Student: The target is ferrous iron transport protein A from the Terrabacteria group: MTPGAEGASCVPPRPLSGLPAGRRGVIARIPLEDPAMAAELAALRLLPGEPVEVIEVMPLGGPVLVQTAGGVYALGRRLAGRIEVRGDP

The starting antibody Fv, numbered sequentially along its heavy (H:) and light (L:) chains, is: VH: EVQLVQSGAEVKKPGESLKISCQAFGYTFTEMVIEWIRQMPGQGLEWIGLILPGVSIINYNENFKGQATLSADKSSSTAYLQWSSLKASDTAMYFCARYSEDAEYGNALGYWGQGTMVTVSS VL: DVVMTQTPLSLPVTPGEPASISCTSGQSVLFSGGDSLLHWYLQKPGQSPKLLIYKASNRASGVPDRFSGSGSGTDFTLKISRVEAEDVGVYFCSQTRRLPLTFGQGTKLEIK

Here is the predicted structure of the unmutated complex.
């Protein structure tokens, strides 16, 4: 997306599980249709608008290690795949 | 474009309750956190808490648990702050705010409502 | 809670002169990747706060380049290179690294 929409990036959000190690971004969306999962994510400070960084992507379908403002957490790929992130270039 | 419009000023007596509104325009209400902040006269800003309207997830400042209640009505795109048993010390300007969606801004609050002045006096 | 301390609390300035405001956090507000989650707002008389500087040193859209921020971790500075009459108001620093979100006490900038 071109500049001109109040500083918003035109790059579509991507699943957290699809980001490489070292990638930073801001949470764009969490699964609103699953309130229990959303509450679990909120407890880790994985809410829309919160910053996040992928620290490590474990091989062979292993978890994604993420830094949030609340700490460092290991997220399963299924859960990480339900979180959308708007990235830093 | 993005706009937060708050309900009008209120004059209250001690012991009364408060319900102020913050109506959102220009974005998908259910997908963004709404923050609530107050400012007592001539003083700084205090964070009250936040709500994610799509799932009613709420975090409160511990200082306001039991006094403040956050809620939202998805059909009208409106967030609410309720305050039980007002005291004179609750006289303040109350703001709703939202983070900017530009990833460069992190979680800085880029959008603010116009504020709702609440005066509590006997 | 992360205590945010601003100095000075009152800042009378002659138009055209520089101004500097300090903000110190009681705990580091550094996030991963070197970013400090420290932001500056200006509240002009009768208005809501408006974001000036995000992540310590980045100007928000539409903010004149006479405003600059610096610092990392715990010690931060907002500078105005040449104060104009429209800069009157209260300046707040704020941290979003930890809950609860916290704000400095405010620095009232006035024209003398």
């Amino acid at each position: 997306m071109t500049p001109g929409a109040e500083g918003a990036s035109c790059v579509p959000p991507r699943p957290l599980s699809g980001l490489p190690a070292g990638r930073r971004g801001v949470i764009a969306r969490i699964p609103l249709e699953d309130p229990a999962m959303a509450a679990e994510l909120a407890a880790l400070r994985l809410l829309p608008g919160e910053p996040v960084e992928v620290i490590e992507v474990m091989p062979l379908g292993g978890p994604v290690l993420v830094q949030t403002a609340g700490g460092v957490y290991a997220l399963g790929r299924r859960l990480a795949g339900r979180i959308e992130v708007r990235g830093d270039p | 474009e993005v706009q937060l419009v708050q309900s009008g000023a209120e004059v209250k007596k001690p012991g009364e309750s408060l319900k102020i509104s913050c109506q959102a325009f220009g974005y998908t209400f259910t997908e963004m956190v709404i923050e609530w902040i107050r400012q007592m006269p001539g003083q700084g800003l205090e964070w009250i808490g936040l709500i994610l309207p799509g799932v009613s997830i709420i975090n409160y400042n511990e200082n306001f648990k039991g006094q403040a209640t956050l809620s939202a009505d998805k059909s009208s795109s409106t967030a609410y702050l309720q305050w039980s048993s007002l005291k004179a010390s609750d006289t303040a300007m109350y703001f709703c705010a939202r983070y900017s969606e530009d990833a460069e801004y992190g979680n800085a609050l880029g959008y603010w409502g116009q504020g709702t002045m609440v005066t509590v006096s006997s | 809670d992360v205590v945010m301390t601003q100095t000075p609390l009152s800042l009378p300035v002659t138009p055209g002169e520089p101004a500097s405001i300090s903000c110190t956090s009681g705990q580091s507000v550094l996030f991963s990747g070197g970013d400090s989650l420290l932001h500056w707002y200006l509240q002009k008389p009768g208005q809501s706060p408006k974001l000036l500087i995000y992540k310590a040193s980045n100007r928000a859209s539409g903010v004149p380049d006479r405003f600059s921020g610096s610092g990392s971790g715990t010690d931060f500075t907002l500078k105005i290179s040449r104060v104009e009459a429209e800069d009157v108001g209260v300046y707040f620093c704020s941290q979003t690294r930890r809950l609860p979100l916290t704000f400095g006490q405010g620095t009232k900038l006035e024209i003398k």

Tutor: All structures and outcomes here come from comparing computer predictions, not from measurements.

Student: H:Gly110 has no stable contact with the target. What is the predicted effect of H:G110I on binding?

Tutor: A large decline. The mutant cannot be placed reliably on the target, so contacts offer no explanation.

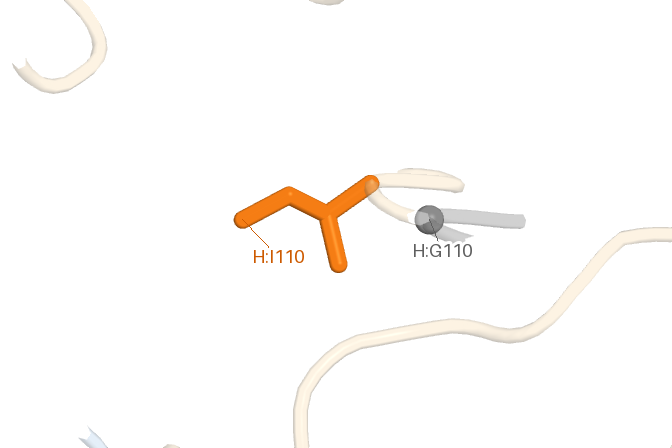
H:G110I, with the old residue gray and the new orange; target residues, otherwise blue, are too distant to appear. These views use one predicted model apiece and draw its polar contacts as dashes; only those that persist from model to model count as bonds in the text.

Student: H:Val33 grazes target Pro48, H:Tyr99 lies against Pro48 and hydrogen-bonds to Gly49's backbone, and L:Gly33's backbone bonds to Arg24. Does combining H:V33K, H:Y99L and L:G33D tighten predicted binding?

Tutor: No, it weakens greatly. No convincing complex emerges, and no single change can be blamed.

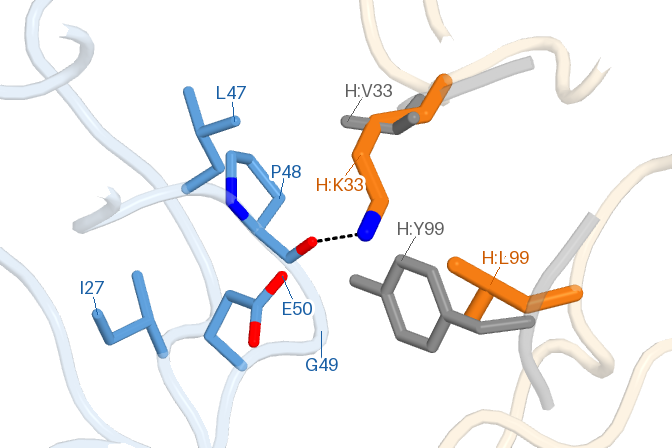
H:Y99L and H:V33K with target Ile27 and Leu47 through Glu50.

Student: L:Gly34 makes no lasting contact. Would L:G34D bind less well than the starting design?

Tutor: No, it is predicted to bind better, and becomes the current lead. The aspartate just reaches target Arg24, L:Leu37 gains contact with Pro51, and L:Gly33 loses its bond to Arg24. Negative charge near that arginine may help.

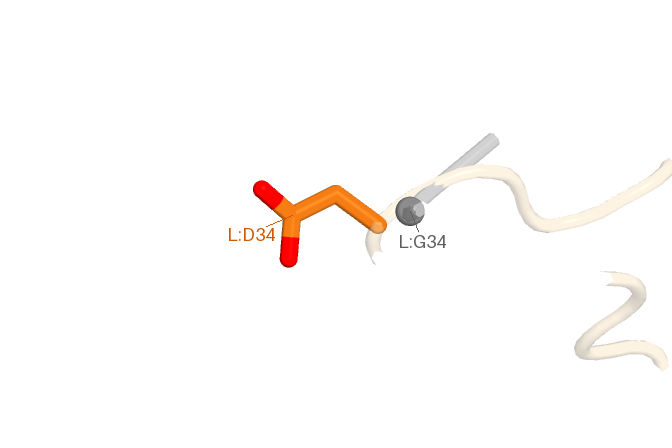
L:G34D, with no target residue near enough to show.

Student: H:Ile57 rests on target Ala38, Ala39 and Ala42, H:Tyr99 on Pro48 and Gly49, and H:Gly106 brushes Val26 and Gly49. Are H:I57F, H:Y99L and H:G106M together expected to increase affinity?

Tutor: Yes, an increase is expected, and all three are kept. H:Phe57 covers the target's helical Ala39, Ala42 and Ala43, H:Leu99 meets Gly49 without tyrosine's hydrogen bond, and H:Met106 lies against Val26 and Pro51. Fuller coverage of nonpolar surface probably helps, though the contributions cannot be separated.

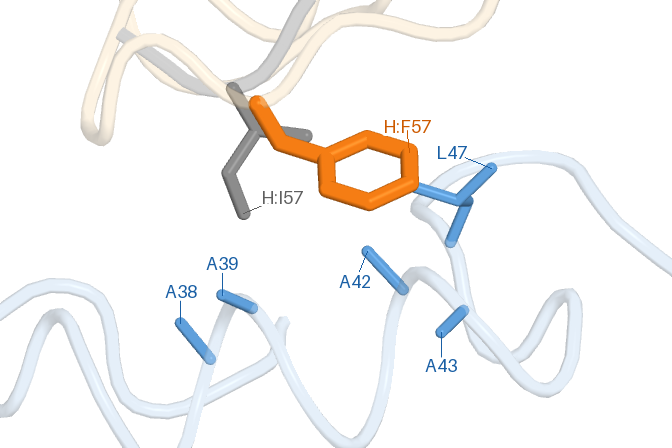
H:I57F with target Ala38, Ala39, Ala42, Ala43 and Leu47.

Student: H:Gly54 skims target Leu32. What does H:G54S do to modelled binding?

Tutor: Decline. Serine makes fuller contact with Leu32, but H:Leu50 loses Leu47. The loop may need glycine's flexibility.

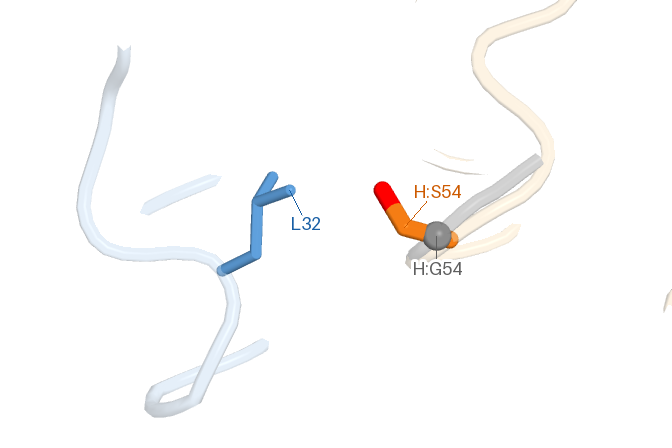
H:G54S with target Leu32.

Student: L:Arg98 only grazes target Arg45. Does the L:R98K mutant bind more tightly than the current lead?

Tutor: No, about as tightly in the prediction, so arginine stays. Lysine preserves both the charge and the marginal contact.

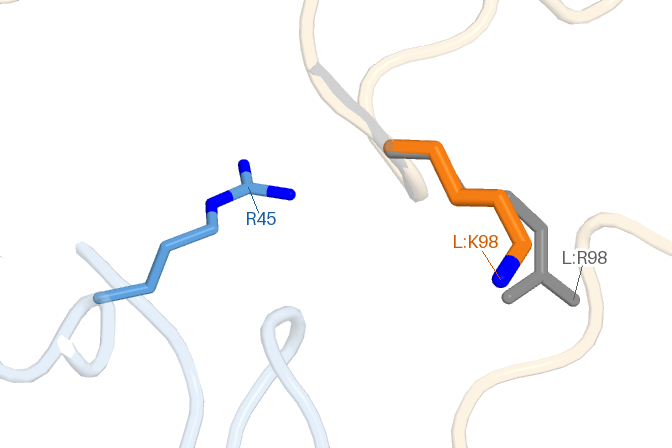
L:R98K with target Arg45.

Student: H:Met32 sits against target Pro48. Would H:M32R bind less well?

Tutor: No, better binding is predicted, and it joins the current lead. Arginine only brushes target Ala28 and Pro48, which does not explain the gain.

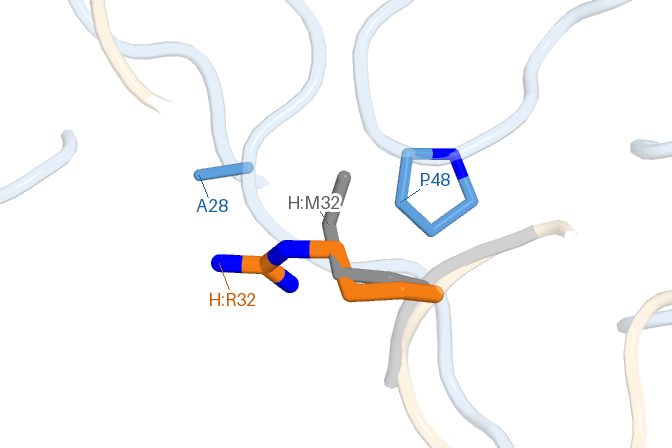
H:M32R with target Ala28 and Pro48.

Student: H:Glu101 has no consistent target partner. Is H:E101D expected to raise affinity?

Tutor: No; essentially no change is expected, and glutamate stays. Aspartate scarcely reaches target Glu6 and Ala8, suggesting a peripheral position.

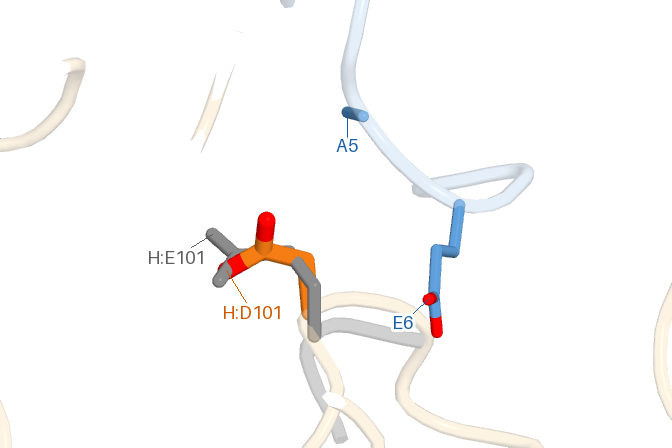
H:E101D with target Ala5 and Glu6.

Student: H:Arg32 brushes target Ala28 and Pro48, H:Leu52 presses on Leu47 and Pro48, and H:Asn107 touches Pro51 and hydrogen-bonds to Glu50. Describe the predicted consequence of H:R32Y, H:L52M and H:N107Y together.

Tutor: A steep decline, with no dependable binding arrangement. Tyrosine may be too bulky beside target Glu50, but that change is not isolated.

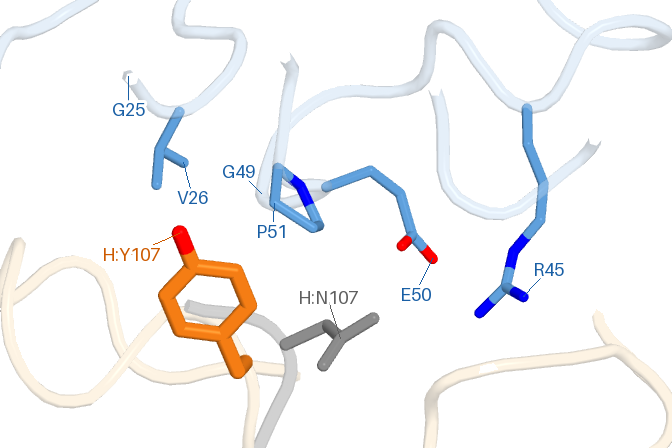
H:N107Y overlaid on the current lead's pose, with target Val26, Arg45, Glu50 and Pro51.

Student: Now H:R32I, L:T96R and L:R97W. H:Arg32 skims target Ala28 and Pro48, the backbones of L:Thr96 and L:Arg97 hydrogen-bond to Arg45, and L:Arg97 also bonds to Ala69's backbone. Is modelled binding tighter?

Tutor: No, far weaker. H:Ile32 grazes target Pro48, and both bonds to Arg45 survive. L:Arg96 forms a salt bridge with Glu50 but sits near positive Arg45, while L:Trp97 touches Ala69 without bonding. Repulsion and the missing hydrogen bond could both contribute.

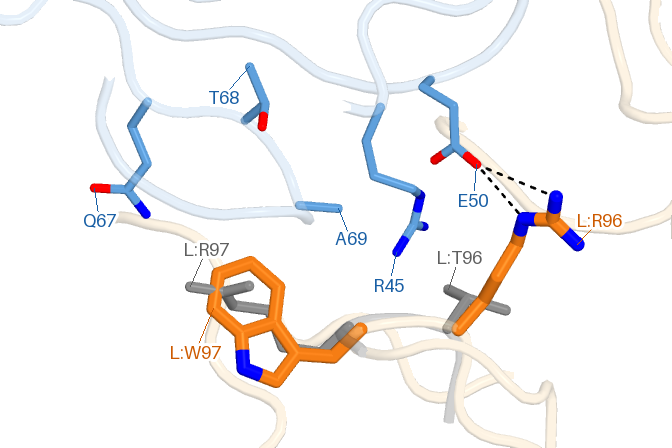
L:R97W and L:T96R with target Arg45, Glu50 and Gln67 through Ala69.

Student: H:Leu52 lies against target Leu47 and Pro48. Would H:L52D bind less well?

Tutor: Yes, far less well by prediction, with no reliable placement. Burying a charge against this nonpolar patch is probably costly.

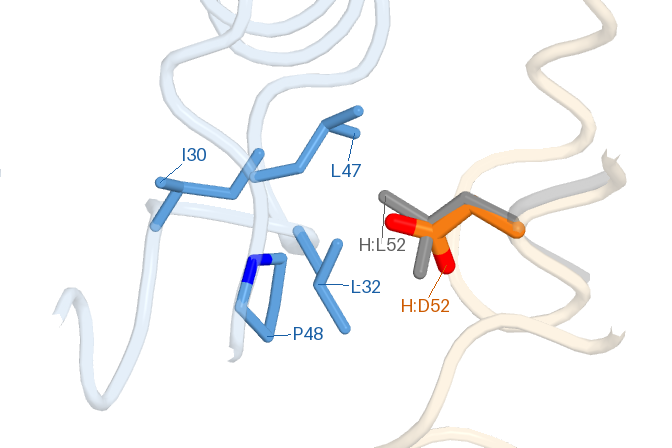
H:L52D overlaid on the current lead's pose, with target Ile30, Leu32, Leu47 and Pro48.

Student: L:Gly33 grazes target Arg24, L:Leu37 grazes Pro51, and L:Lys55 has no regular contact. Are L:G33S, L:L37E and L:K55E together expected to increase affinity?

Tutor: No; a large decrease is expected. Of the three, only L:Glu37 even brushes the target, at Pro51. Elsewhere, L:Ser32 loses its bond to Arg24, and heavy-chain packing on Val26 and Glu50 diminishes, so the harm may be indirect.

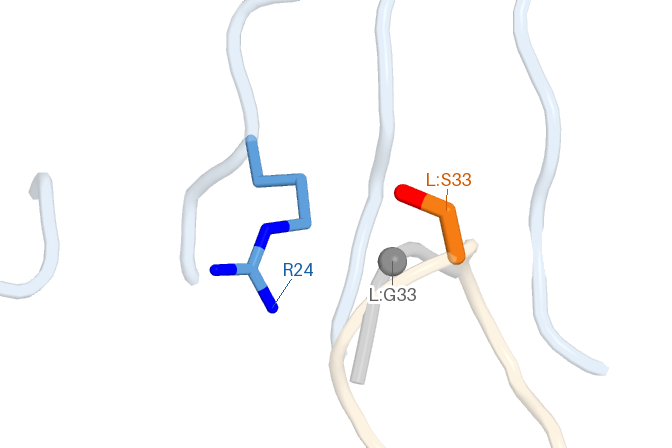
L:G33S with target Arg24.

Student: H:Glu31 rests on target Leu32. What is the computed effect of H:E31F?

Tutor: Decline. Phenylalanine contacts target Arg29 as well as Leu32, but H:Glu101 now lies near the like-charged Glu6. That repulsion, or removing a negative charge near Arg29, may outweigh the added packing.

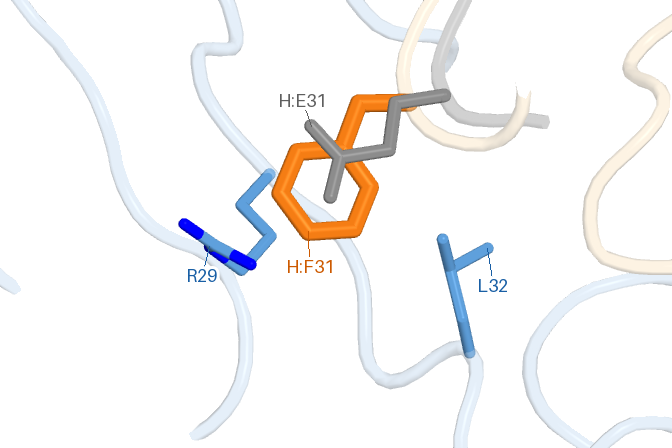
H:E31F with target Arg29 and Leu32.

Student: H:Phe57 covers target Ala39, Ala42 and Ala43, H:Leu99 meets Gly49, and H:Glu104 meets Pro89. Does a mutant with H:F57M, H:L99A and H:E104P bind more tightly?

Tutor: No, it is predicted to bind far less tightly, and no trustworthy complex forms. Reduced packing or a proline-constrained loop could be responsible.

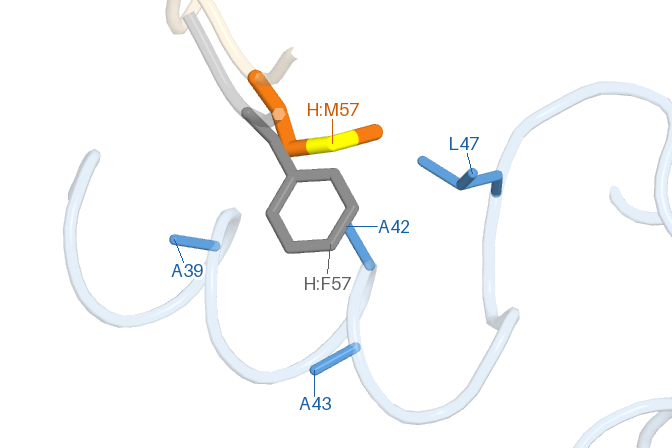
H:F57M with target Ala39, Ala42, Ala43 and Leu47.

Student: H:Ala103 touches target Val26 and Arg86. Would H:A103P bind less well?

Tutor: No, about as well in the model, so alanine stays. Proline keeps both contacts, perhaps why it is tolerated, though H:Met106 loses its packing on Val26.

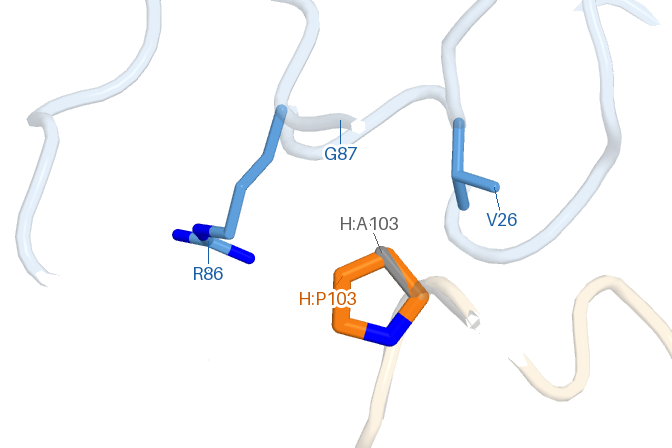
H:A103P with target Val26, Arg86 and Gly87.

Student: H:Glu31 contacts target Leu32, L:Ser32 hydrogen-bonds to Arg24 and Glu53, and L:Asp35 forms a salt bridge with Arg24. Should we expect higher affinity from H:E31G, L:S32G and L:D35G together?

Tutor: No; a large drop is expected. The glycines make faint contacts at most, and L:Phe31 loses its backbone bond to target Gln67. L:Asp34 takes over the salt bridge, apparently without making up for the lost contacts or added flexibility.

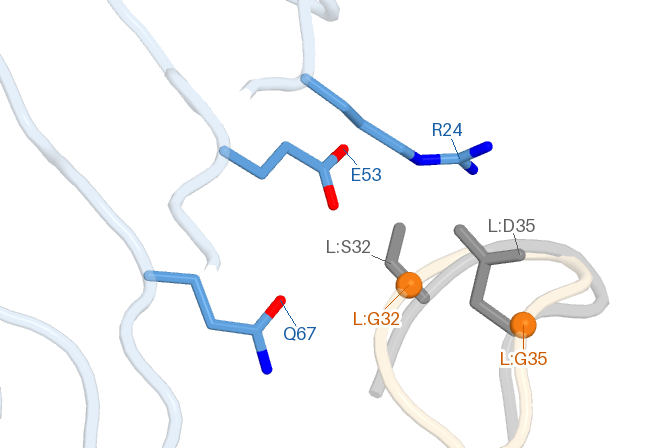
L:S32G and L:D35G with target Arg24, Glu53 and Gln67.

Student: L:Arg97 bonds to target Arg45 and to Ala69's backbone. Describe the predicted consequence of L:R97W alone.

Tutor: A large decline. Tryptophan keeps the backbone bond to Arg45 but merely rests on Ala69, and the heavy chain loses some packing on target Ala39, Leu47 and Glu50. This change is damaging by itself, probably because it removes a hydrogen bond and its bulk shifts the interface.

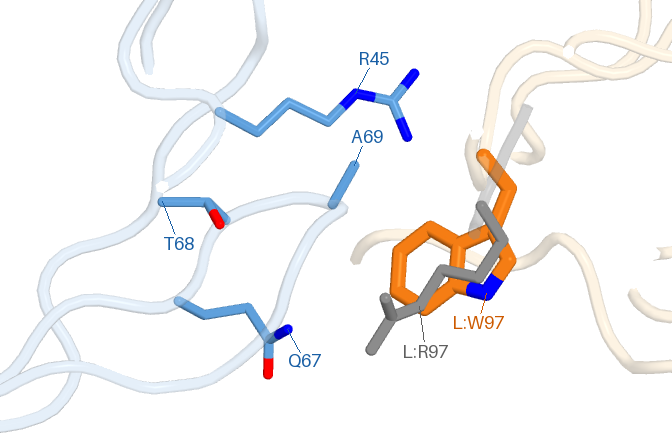
L:R97W with target Arg45 and Gln67 through Ala69.

Student: Which design is best overall?

Tutor: The one carrying L:G34D, H:I57F, H:Y99L, H:G106M and H:M32R. Its interface is confidently modelled, and it is predicted to bind far better than the start: VH: EVQLVQSGAEVKKPGESLKISCQAFGYTFTERVIEWIRQMPGQGLEWIGLILPGVSFINYNENFKGQATLSADKSSSTAYLQWSSLKASDTAMYFCARLSEDAEYMNALGYWGQGTMVTVSS VL: DVVMTQTPLSLPVTPGEPASISCTSGQSVLFSGDDSLLHWYLQKPGQSPKLLIYKASNRASGVPDRFSGSGSGTDFTLKISRVEAEDVGVYFCSQTRRLPLTFGQGTKLEIK

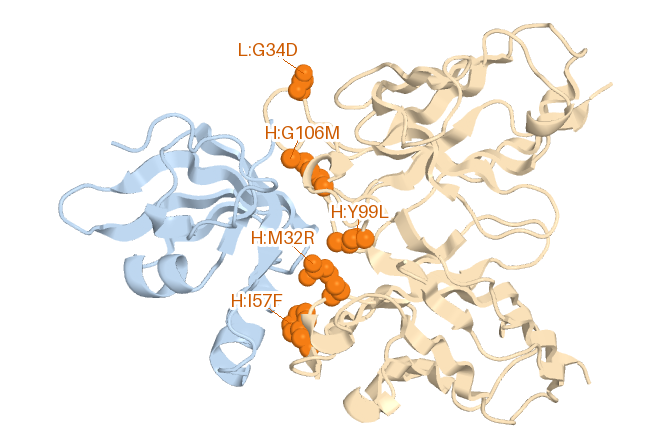
The final complex, with the target pale blue, the binder pale orange and the changed side chains as orange spheres.

Student: What does this target want from a binder?

Tutor: The predictions favor nonpolar side chains over its nonpolar patches: H:Leu52 on target Leu47 and Pro48, H:Phe57 on the helical alanines, H:Leu99 on Gly49, and H:Met106 and L:Phe31 around Pro51. H:Phe57, H:Leu99 and H:Met106 are supported only as a group, and L:Phe31 only by its contacts.

They also favor matched polar partners: acidic L:Asp34 and L:Asp35 near target Arg24, L:Ser32 at Glu53, H:Asn107 at Glu50, L:Arg97 at Ala69, and light-chain backbone bonds to Arg45. H:Arg32 is preferred to methionine for unclear reasons, while L:Arg98, H:Glu101 and H:Ala103 tolerate modest changes.

They argue against an acid replacing H:Leu52, aromatic bulk replacing L:Arg97 or H:Glu31, enlarging H:Gly54 or H:Gly110, and stripping several contact residues to glycine at once.